# Fitting an antibody to a charged face of a glyoxalase

Burying a charged group strips away its water, a cost that a binder has to repay with well-placed partners. That is the problem on this glyoxalase from Alphaproteobacteria, where an acid-rich helix with some exposed isoleucine lies beside strands and loops of mixed charge.

Target: MPNAKPTVTKFQGARLIPNLVYHDADEAIIWLDRAFGFTVLLRVEGEGGRIDHAQLVRGEMMIMLSSTRDDAYGKNFDTPKVAGISTQGAYIIVEDVAAAYERALAAGAQAIMPLRTQDYGGEGFTVSDPEGHIWSFGDYDPWV

Starting antibody Fv: VH: QVQLQQSGADLVRPGASVKLSCTASGFTYKYFRIHWVKQRPEQGLEWIGRISLYLGTIKYAPKFQDKATLTADTSSNTAYLQLSSLTSEDTAVYYCGRRTILDSWGQGTTLTVSS VL: DIVMTQSQKLMSTSVGDRVSITCKASQIVNIMLAWYQQKPGQSPKPLIYLASTRFTGVPDRFTGSGSGTDFTLTINNVQSDDLADYFCLQNFWYPLTFGAGTKLELK

Folding the sequences together gives this model.
């Protein structure tokens, strides 16, 4: 008889993981911890001093990032500063939105939408990182 | 193998300016940062600032914001530290280092400020 | 500025011993803590970054531990070549700041 169910991984982390590129991925690893609390779990250095792959975690959330690369695959990705605009952002649910906002600004994030009350209650903000990637934070939880 | 080659020792008078250099080699990925660190026996190691050679971004320690100027020449992978209005307090060994984890250090440049 | 405190300025040891050098940050720096070795007349030599990861080529007898504010560099089976100054660096907040160092010498 077939197995009744597949099993989820032991840690049950998020199944959607943003995958970003940075020109200065070494600094991005440090900055994303400083600004947003994403702590490096894995850092893989590649040839020539680039970062081939990095994984940063905050609770059940993970982001992946790497240095830019010039091959056919890599040319599909660049930073918002180089492209002139971002086509997506991330929304991160946090309990203390005001503290997250102060932390992000202290690390040098640029406010796009300052801390404010959301239309349906709670608080939220949106910032850009040093290479132009967009990050939103709020206490609105669309799952409840 | 990453190498950071710094300019040679210098003896200068108070009130002058000096420009120290740090040339990086041994890697092909161009988006990195060069940090500058001052060392004196009684004051230990002090971070001056850093510059991204290709991105052009710069950050200074507040203590050095009026003393130091960081520049770069991307064609030669060279970073420069210019120190102005030199005093005896600027007598030190100056190091450059690569990346914010400082995984490579130059050999150091001894600067002596004396009349 | 984040103050990095190495409470022991001088430590005496013998070849083969296990030595622990501590570093305390005045504020949380998570795991963004590095250790360097420096001998007289030489530039600093990288040992540990991200609190516990050895730089390439660093012997296994050097280990780093800690997170937040309290960090330790442990040298197992001390060799005569390990006699040097050791200092920590926090690279979480600008400006980057160094500990004042711990000198390791033979008894």
């Amino acid at each position: 008889m077939p197995n009744a169910k597949p099993t989820v991984t032991k840690f049950q982390g998020a199944r959607l993981i943003p995958n970003l590129v940075y020109h200065d991925a070494d600094e991005a690893i440090i900055w994303l911890d400083r600004a947003f609390g994403f702590t490096v779990l894995l850092r893989v250095e590649g040839e020539g001093g680039r970062i081939d792959h990095a994984q940063l975690v905050r609770g059940e959330m993970m982001i992946m990032l790497s240095s830019t690369r010039d091959d056919a695959y890599g040319k599909n990705f660049d930073t918002p500063k180089v492209a002139g605009i971002s086509t997506q952002g991330a929304y991160i649910i946090v309990e203390d939105v005001a503290a997250a906002y102060e932390r992000a600004l202290a690390a040098g994030a640029q406010a796009i939408m300052p801390l404010r009350t959301q239309d349906y209650g709670g608080e939220g903000f949106t910032v850009s990182d040093p290479e132009g990637h967009i990050w939103s934070f709020g206490d609105y939880d669309p799952w409840v | 193998q990453v190498q950071l080659q710094q300019s040679g020792a210098d003896l200068v008078r108070p009130g002058a300016s000096v420009k120290l250099s740090c040339t990086a080699s041994g890697f092909t990925y161009k988006y990195f940062r060069i940090h500058w660190v001052k060392q004196r026996p009684e004051q230990g190691l002090e971070w001056i600032g850093r510059i991204s050679l290709y991105l052009g971004t710069i950050k200074y320690a507040p203590k050095f914001q009026d003393k130091a100027t960081l520049t770069a020449d991307t064609s030669s992978n060279t970073a420069y530290l210019q120190l102005s209005s030199l005093t005896s307090e600027d007598t030190a060994v100056y190091y450059c280092g690569r990346r914010t984890i400082l995984d490579s250090w130059g050999q150091g440049t001894t600067l002596t400020v004396s009349s | 500025d984040i103050v990095m405190t190495q409470s022991q300025k001088l430590m005496s040891t013998s070849v083969g011993d296990r030595v622990s050098i501590t570093c305390k940050a005045s504020q949380i720096v998570n795991i963004m803590l590095a250790w360097y070795q420096q001998k007289p007349g030489q530039s600093p030599k990288p040992l540990i970054y991200l609190a516990s990861t050895r730089f390439t080529g660093v012997p296994d007898r050097f280990t780093g531990s800690g997170s937040g504010t309290d960090f330790t560099l442990t040298i197992n089976n001390v060799q005569s070549d390990d006699l040097a100054d050791y200092f920590c660096l926090q690279n979480f907040w600008y400006p980057l700041t160094f500990g004042a160092g711990t000198k390791l010498e033979l008894k």

All structures and outcomes here are computed, and none has been checked by experiment. Each mutant is compared with the template, the best design up to that point. Numbering is sequential along each chain; antibody residues are marked VH or VL, and unmarked ones belong to the target.

## The H23 loop and the helix beside it

VH Y29R + VL Y49L + VL L50V + VL F92L is predicted to bind far more weakly. In the template, VH Y29 hydrogen-bonds to T68 and the backbones of H23 and T68 while resting against R50 and S67. VL L50 touches V40, and VL F92 covers D33 and R34. The mutant cannot be placed reliably, so repulsion between the new arginine and R50 is only a guess.

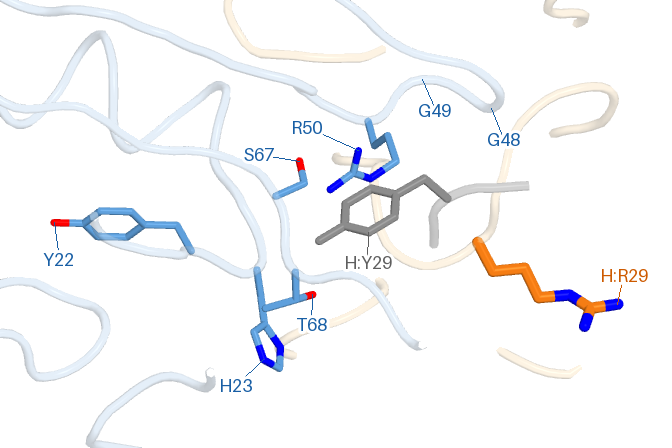
VH Y29R overlaid on the template's pose near H23, R50 and T68, with the old side chain gray, the new one orange and target residues blue. Throughout, dashed lines are the polar contacts of just the one model drawn; a bond that most other predictions lack is treated as absent in the text.

VH Y29N + VH Y31E + VL Y94M also comes out far behind in the prediction, with no dependable binding mode. Besides VH Y29, it removes the VH Y31 ring from H23 and the VL Y94 hydroxyl from E27. Losing so much packing and hydrogen bonding together is probably too costly.

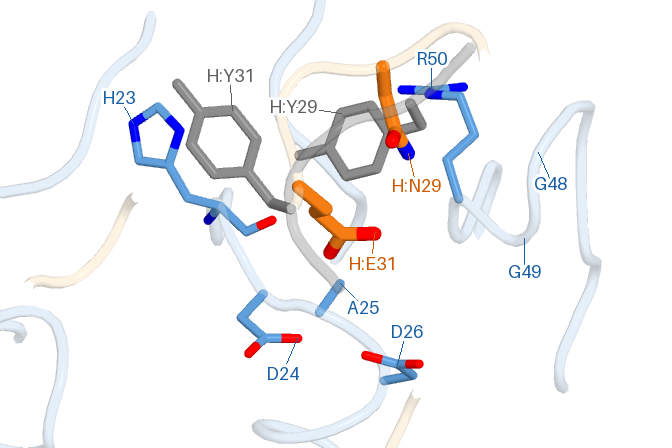
VH Y29N + VH Y31E near H23, D24 and R50.

With VH R33S + VH L55D + VL M32Y, predicted binding is improved. VL Y32 keeps the methionine's packing on I30 and D33 and adds a hydrogen bond to D33, suiting a patch that is part greasy and part acidic. VH D55 forms a salt bridge with K81 where leucine only grazed H23 and D24, and VH Y54 now meets H23. VH S33 gives up the arginine's salt bridges to D24 and E27, yet the combination becomes the template.

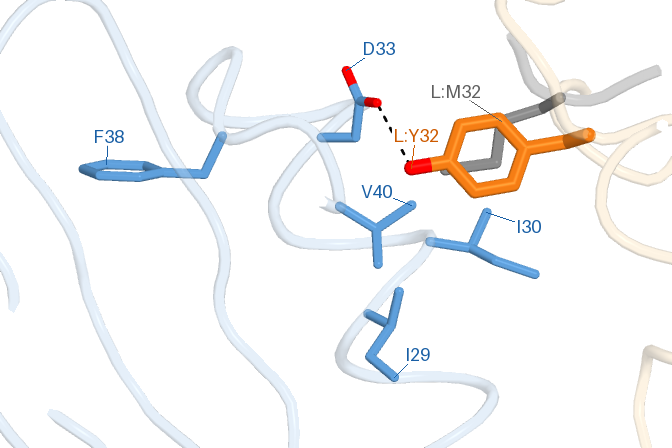
VL M32Y beside I30 and D33.

VH D55L + VL Y32M is predicted to weaken binding. These reversions remove the K81 salt bridge and the D33 hydrogen bond, and leucine takes over from VH Y54 against H23. At least one of the reverted residues therefore seems useful, though this pair cannot tell us which.

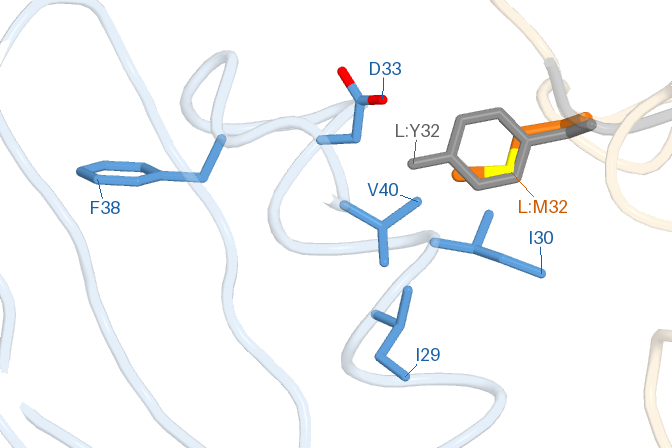
VL Y32M beside I30 and D33.

Predicted affinity decreases with VH Y29D + VH T57D. VH D29 still touches R50 but loses the tyrosine's hydrogen bonds and its packing on H23 and S67. VH D57 makes no lasting contact, where threonine brushed K81. A new salt bridge from VH K30 to D70 apparently does not compensate.

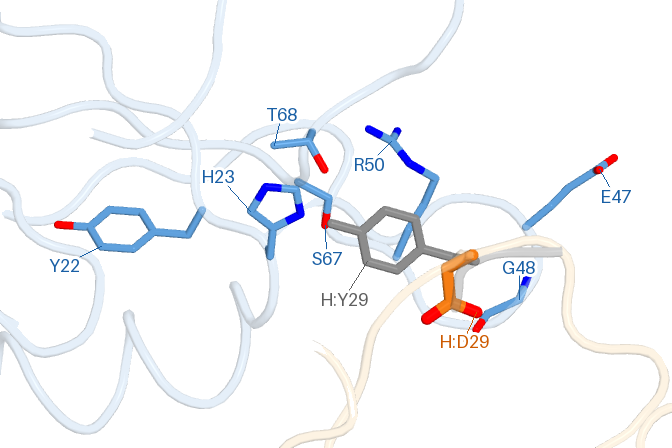
VH Y29D among H23, R50, S67 and T68.

## The helix face and the CDR3 loops

VH S33Y + VL I31P + VL Y49R + VL F92Y comes out behind in the prediction. VH Y33 gains packing on E27, while VL P31, like the isoleucine, has no steady partner. VL Y92 hydrogen-bonds to D33, but VL N30 stops doing so. VL R49 pairs with E45 yet sits near R43, to which the tyrosine was hydrogen-bonded, so repulsion may offset that gain.

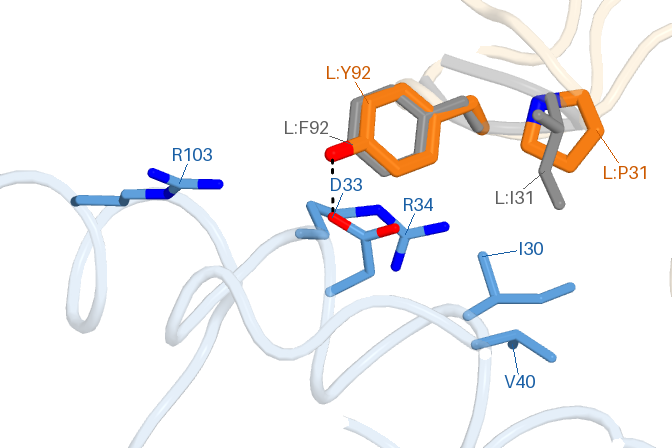
VL F92Y + VL I31P near D33, R34 and V40.

VH Y54I + VH R98S is predicted to bind much more weakly. Isoleucine hardly reaches H23, and serine loses the arginine's hydrogen bond to the G48 backbone. The unchanged VH Y29 also lets go of H23 and S67, suggesting that these contacts support one another.

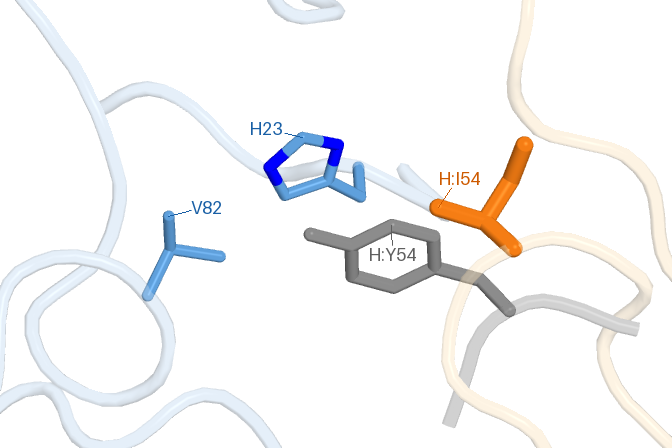
VH Y54I near H23 and V82.

Predicted affinity increases with VH T100S + VL N91Y, and both are carried forward. Serine keeps the hydrogen bond to E27 but gives up threonine's packing on I30. VL Y91 now lies against I30, which asparagine scarcely touched. A ring plausibly covers this hydrophobic spot better, even though the VH R99 salt bridge to D26 is lost.

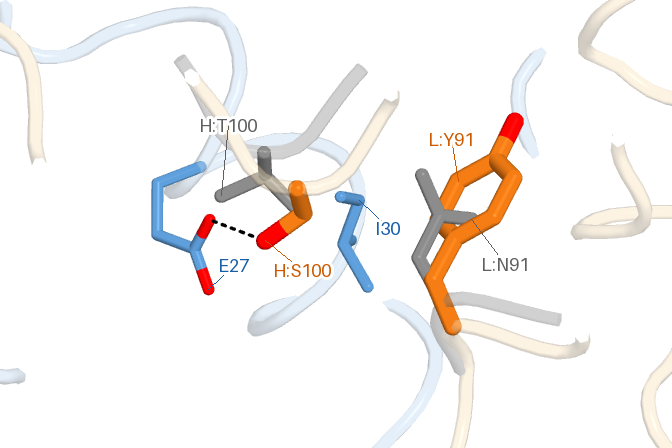
VH T100S + VL N91Y beside E27 and I30.

## The CDR1 loops of VH and VL

For VH Y29A + VH Y31N + VH Y54L + VL Y32N, predicted binding is sharply reduced. VH N31 and VH L54 both still touch H23, the asparagine adding a backbone hydrogen bond. However, VH A29 holds nothing, VL N32 nearly loses I30 and D33, and VL Y94 releases E27. Shrinking side chains at both ends of the site probably loosens the whole fit.

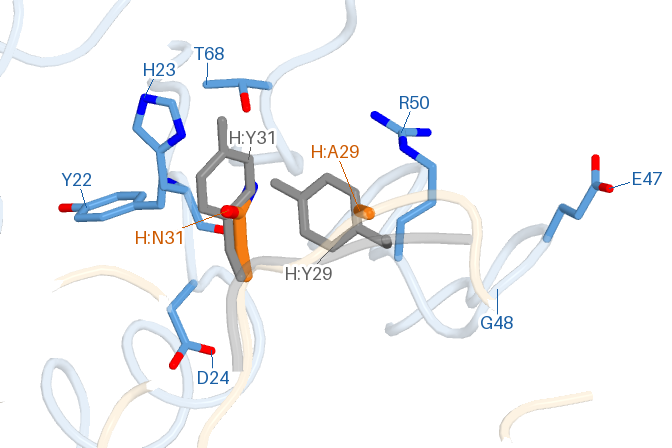
VH Y29A + VH Y31N near H23, R50 and T68.

VH Y29D + VH I58T + VL N30S is predicted to bind more weakly. VL S30 preserves the hydrogen bond to D33, and VH position 58 stays clear of the target. The likeliest cause is VH D29, which touches G48 and R50 but makes none of the tyrosine's hydrogen bonds.

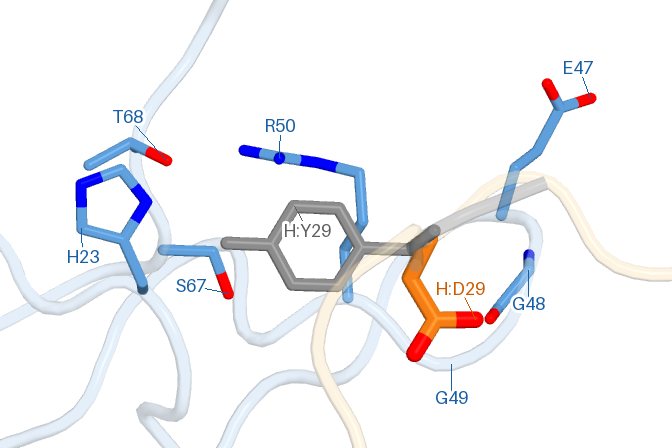
VH Y29D among G48, R50 and T68.

VH Y29W + VL N30Y is predicted to weaken binding greatly. Tryptophan finds no stable contact, so being aromatic does not seem sufficient at VH 29. VL Y30 loses the D33 hydrogen bond and only skims R103. Other VH residues pick up contacts with R50, G49 and D24, without rescuing the mutant.

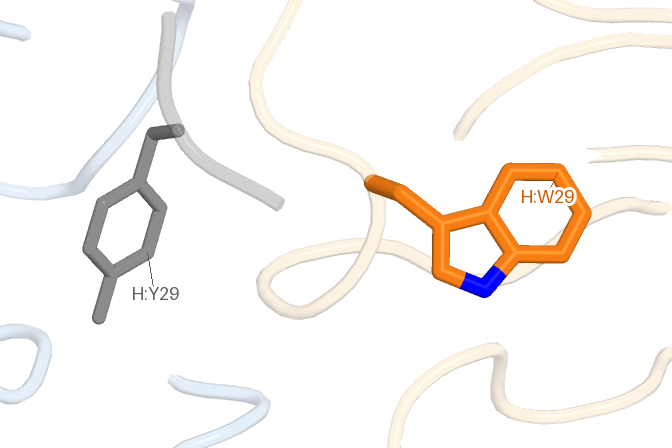
VH Y29W, with the old binder overlaid on the new pose and no target residue close enough to draw.

Predicted affinity decreases steeply for VH T28N + VH R98L + VL F92K, and the model settles on no clear pose. VH T28 was only lightly engaged, with E47 and G48. Leucine cannot make the arginine's bond to the G48 backbone, and lysine would put a positive charge where VL F92 lay against R34. Either could contribute.

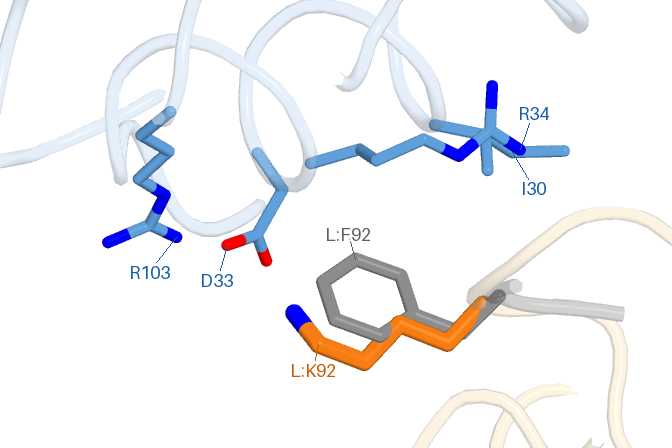
VL F92K overlaid on the template's pose near D33 and R34.

VH Y29S + VH R99N + VL Y32F falls far behind in the prediction, again without a trustworthy pose. It removes the VH Y29 ring, the charge that paired VH R99 with E45, and the hydroxyl that VL Y32 offered D33. Their separate costs cannot be read from this mutant.

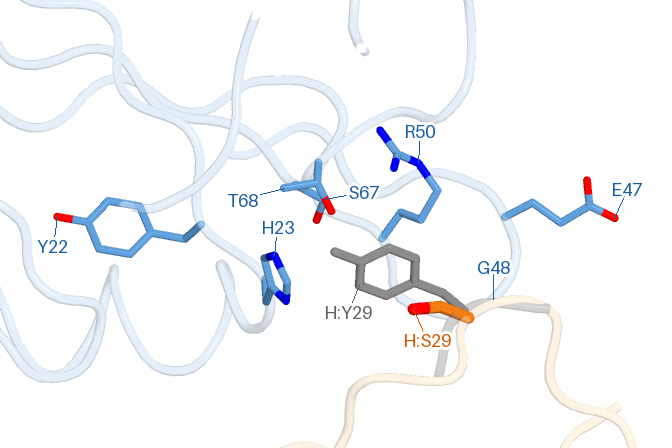
VH Y29S overlaid on the template's pose near H23, R50 and T68.

With VH Y29D + VL N30S, predicted binding is reduced. Serine again keeps the D33 bond, while aspartate retains only the R50 contact. VH R98 gains a salt bridge to E45, but VH D55 loses K81 and VL Y49 loses R43. Restoring isoleucine at VH 58 thus does not rescue this pair.

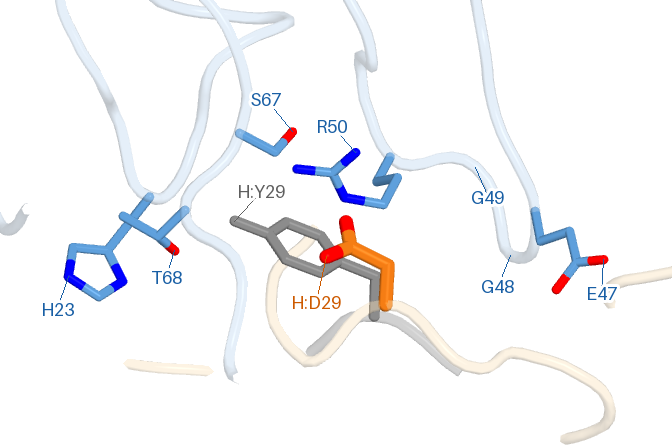
VH Y29D near H23, R50 and T68.

VH F32Y + VL N30R + VL Y94G is predicted to bind far more weakly, and the antibody shifts on the target. VH Y32 lands on I30, far more engaged than the phenylalanine that grazed D24. VL position 30 moves from D33 to D70, VL position 94 leaves E27 and R34 for E47, and VH Y29 loses its T68 bonds. The new contacts seem a poor exchange for the old arrangement.

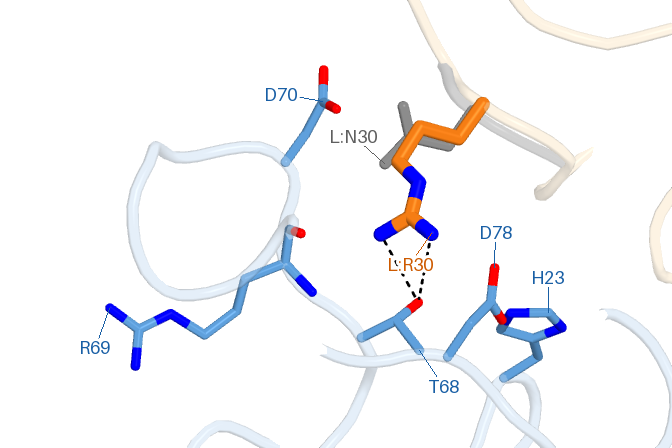
VL N30R near T68, R69 and D70, with the old binder overlaid on the new pose.

## The CDR2 loops and the strand edge

VH T57D + VH I58T + VL L33V + VL L50Q comes out ahead in the prediction and becomes the template. VL Q50 just brushes R43, where leucine brushed V40 and R43, and the other new residues have no steady target contact. Elsewhere, VH R99 regains D26 while losing its G49 backbone bond, and VL Y49 hydrogen-bonds to E45. The effect may be indirect, as the replaced residues' own contacts do not explain it.

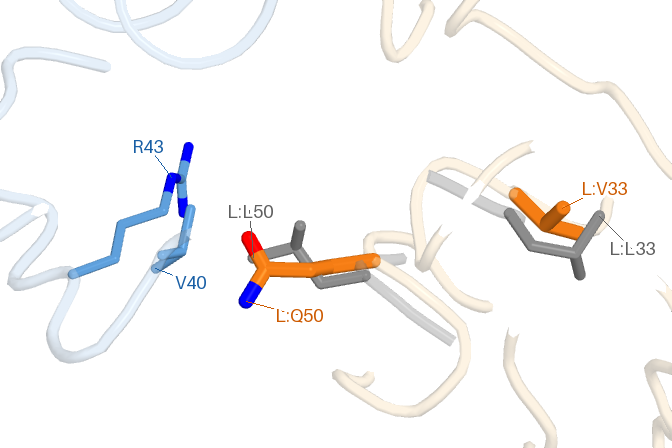
VL L50Q + VL L33V near V40 and R43.

## What this target wants from a binder

The best design overall is predicted to bind far more tightly than the starting Fv. It carries VH R33S + L55D + T57D + I58T + T100S and VL M32Y + L33V + L50Q + N91Y.

Final sequence: VH: QVQLQQSGADLVRPGASVKLSCTASGFTYKYFSIHWVKQRPEQGLEWIGRISLYDGDTKYAPKFQDKATLTADTSSNTAYLQLSSLTSEDTAVYYCGRRSILDSWGQGTTLTVSS VL: DIVMTQSQKLMSTSVGDRVSITCKASQIVNIYVAWYQQKPGQSPKPLIYQASTRFTGVPDRFTGSGSGTDFTLTINNVQSDDLADYFCLQYFWYPLTFGAGTKLELK

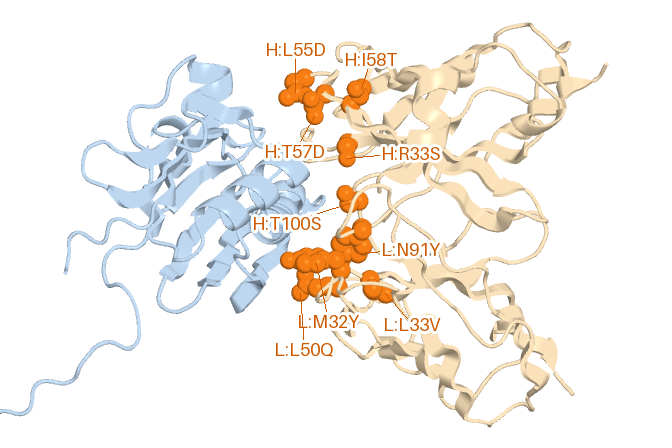
The final complex, with the target pale blue, the binder pale orange and side chains that differ from the start as orange spheres.

The predictions favor tyrosine at VH 29, packing among H23, R50 and S67 while hydrogen-bonding to T68, with VH Y31 and VH Y54 alongside on H23. Every mutant that replaces VH Y29 falls behind, although each carries other replacements too.

On the helix, they favor rings over the hydrophobic parts and hydrogen-bond donors at the acids. VL Y32 and VL Y91 cover I30, and VL F92 and VL W93 lie against R34. VL N30 and VL Y32 bond to D33, while VH S100 and VL Y94 bond to E27. Around the rim, the favored design sets VH D55 against K81, VH R98 against the G48 backbone, VH R99 between D26 and E45, and VL Y49 beside E45.

The predictions argue against stripping several tyrosines at once, removing the VH CDR3 arginines, putting bulky residues at VL 30, or adding positive charge beside R34, R43 or R50. Since replacements always come in groups here, these are trends and not verdicts on single residues.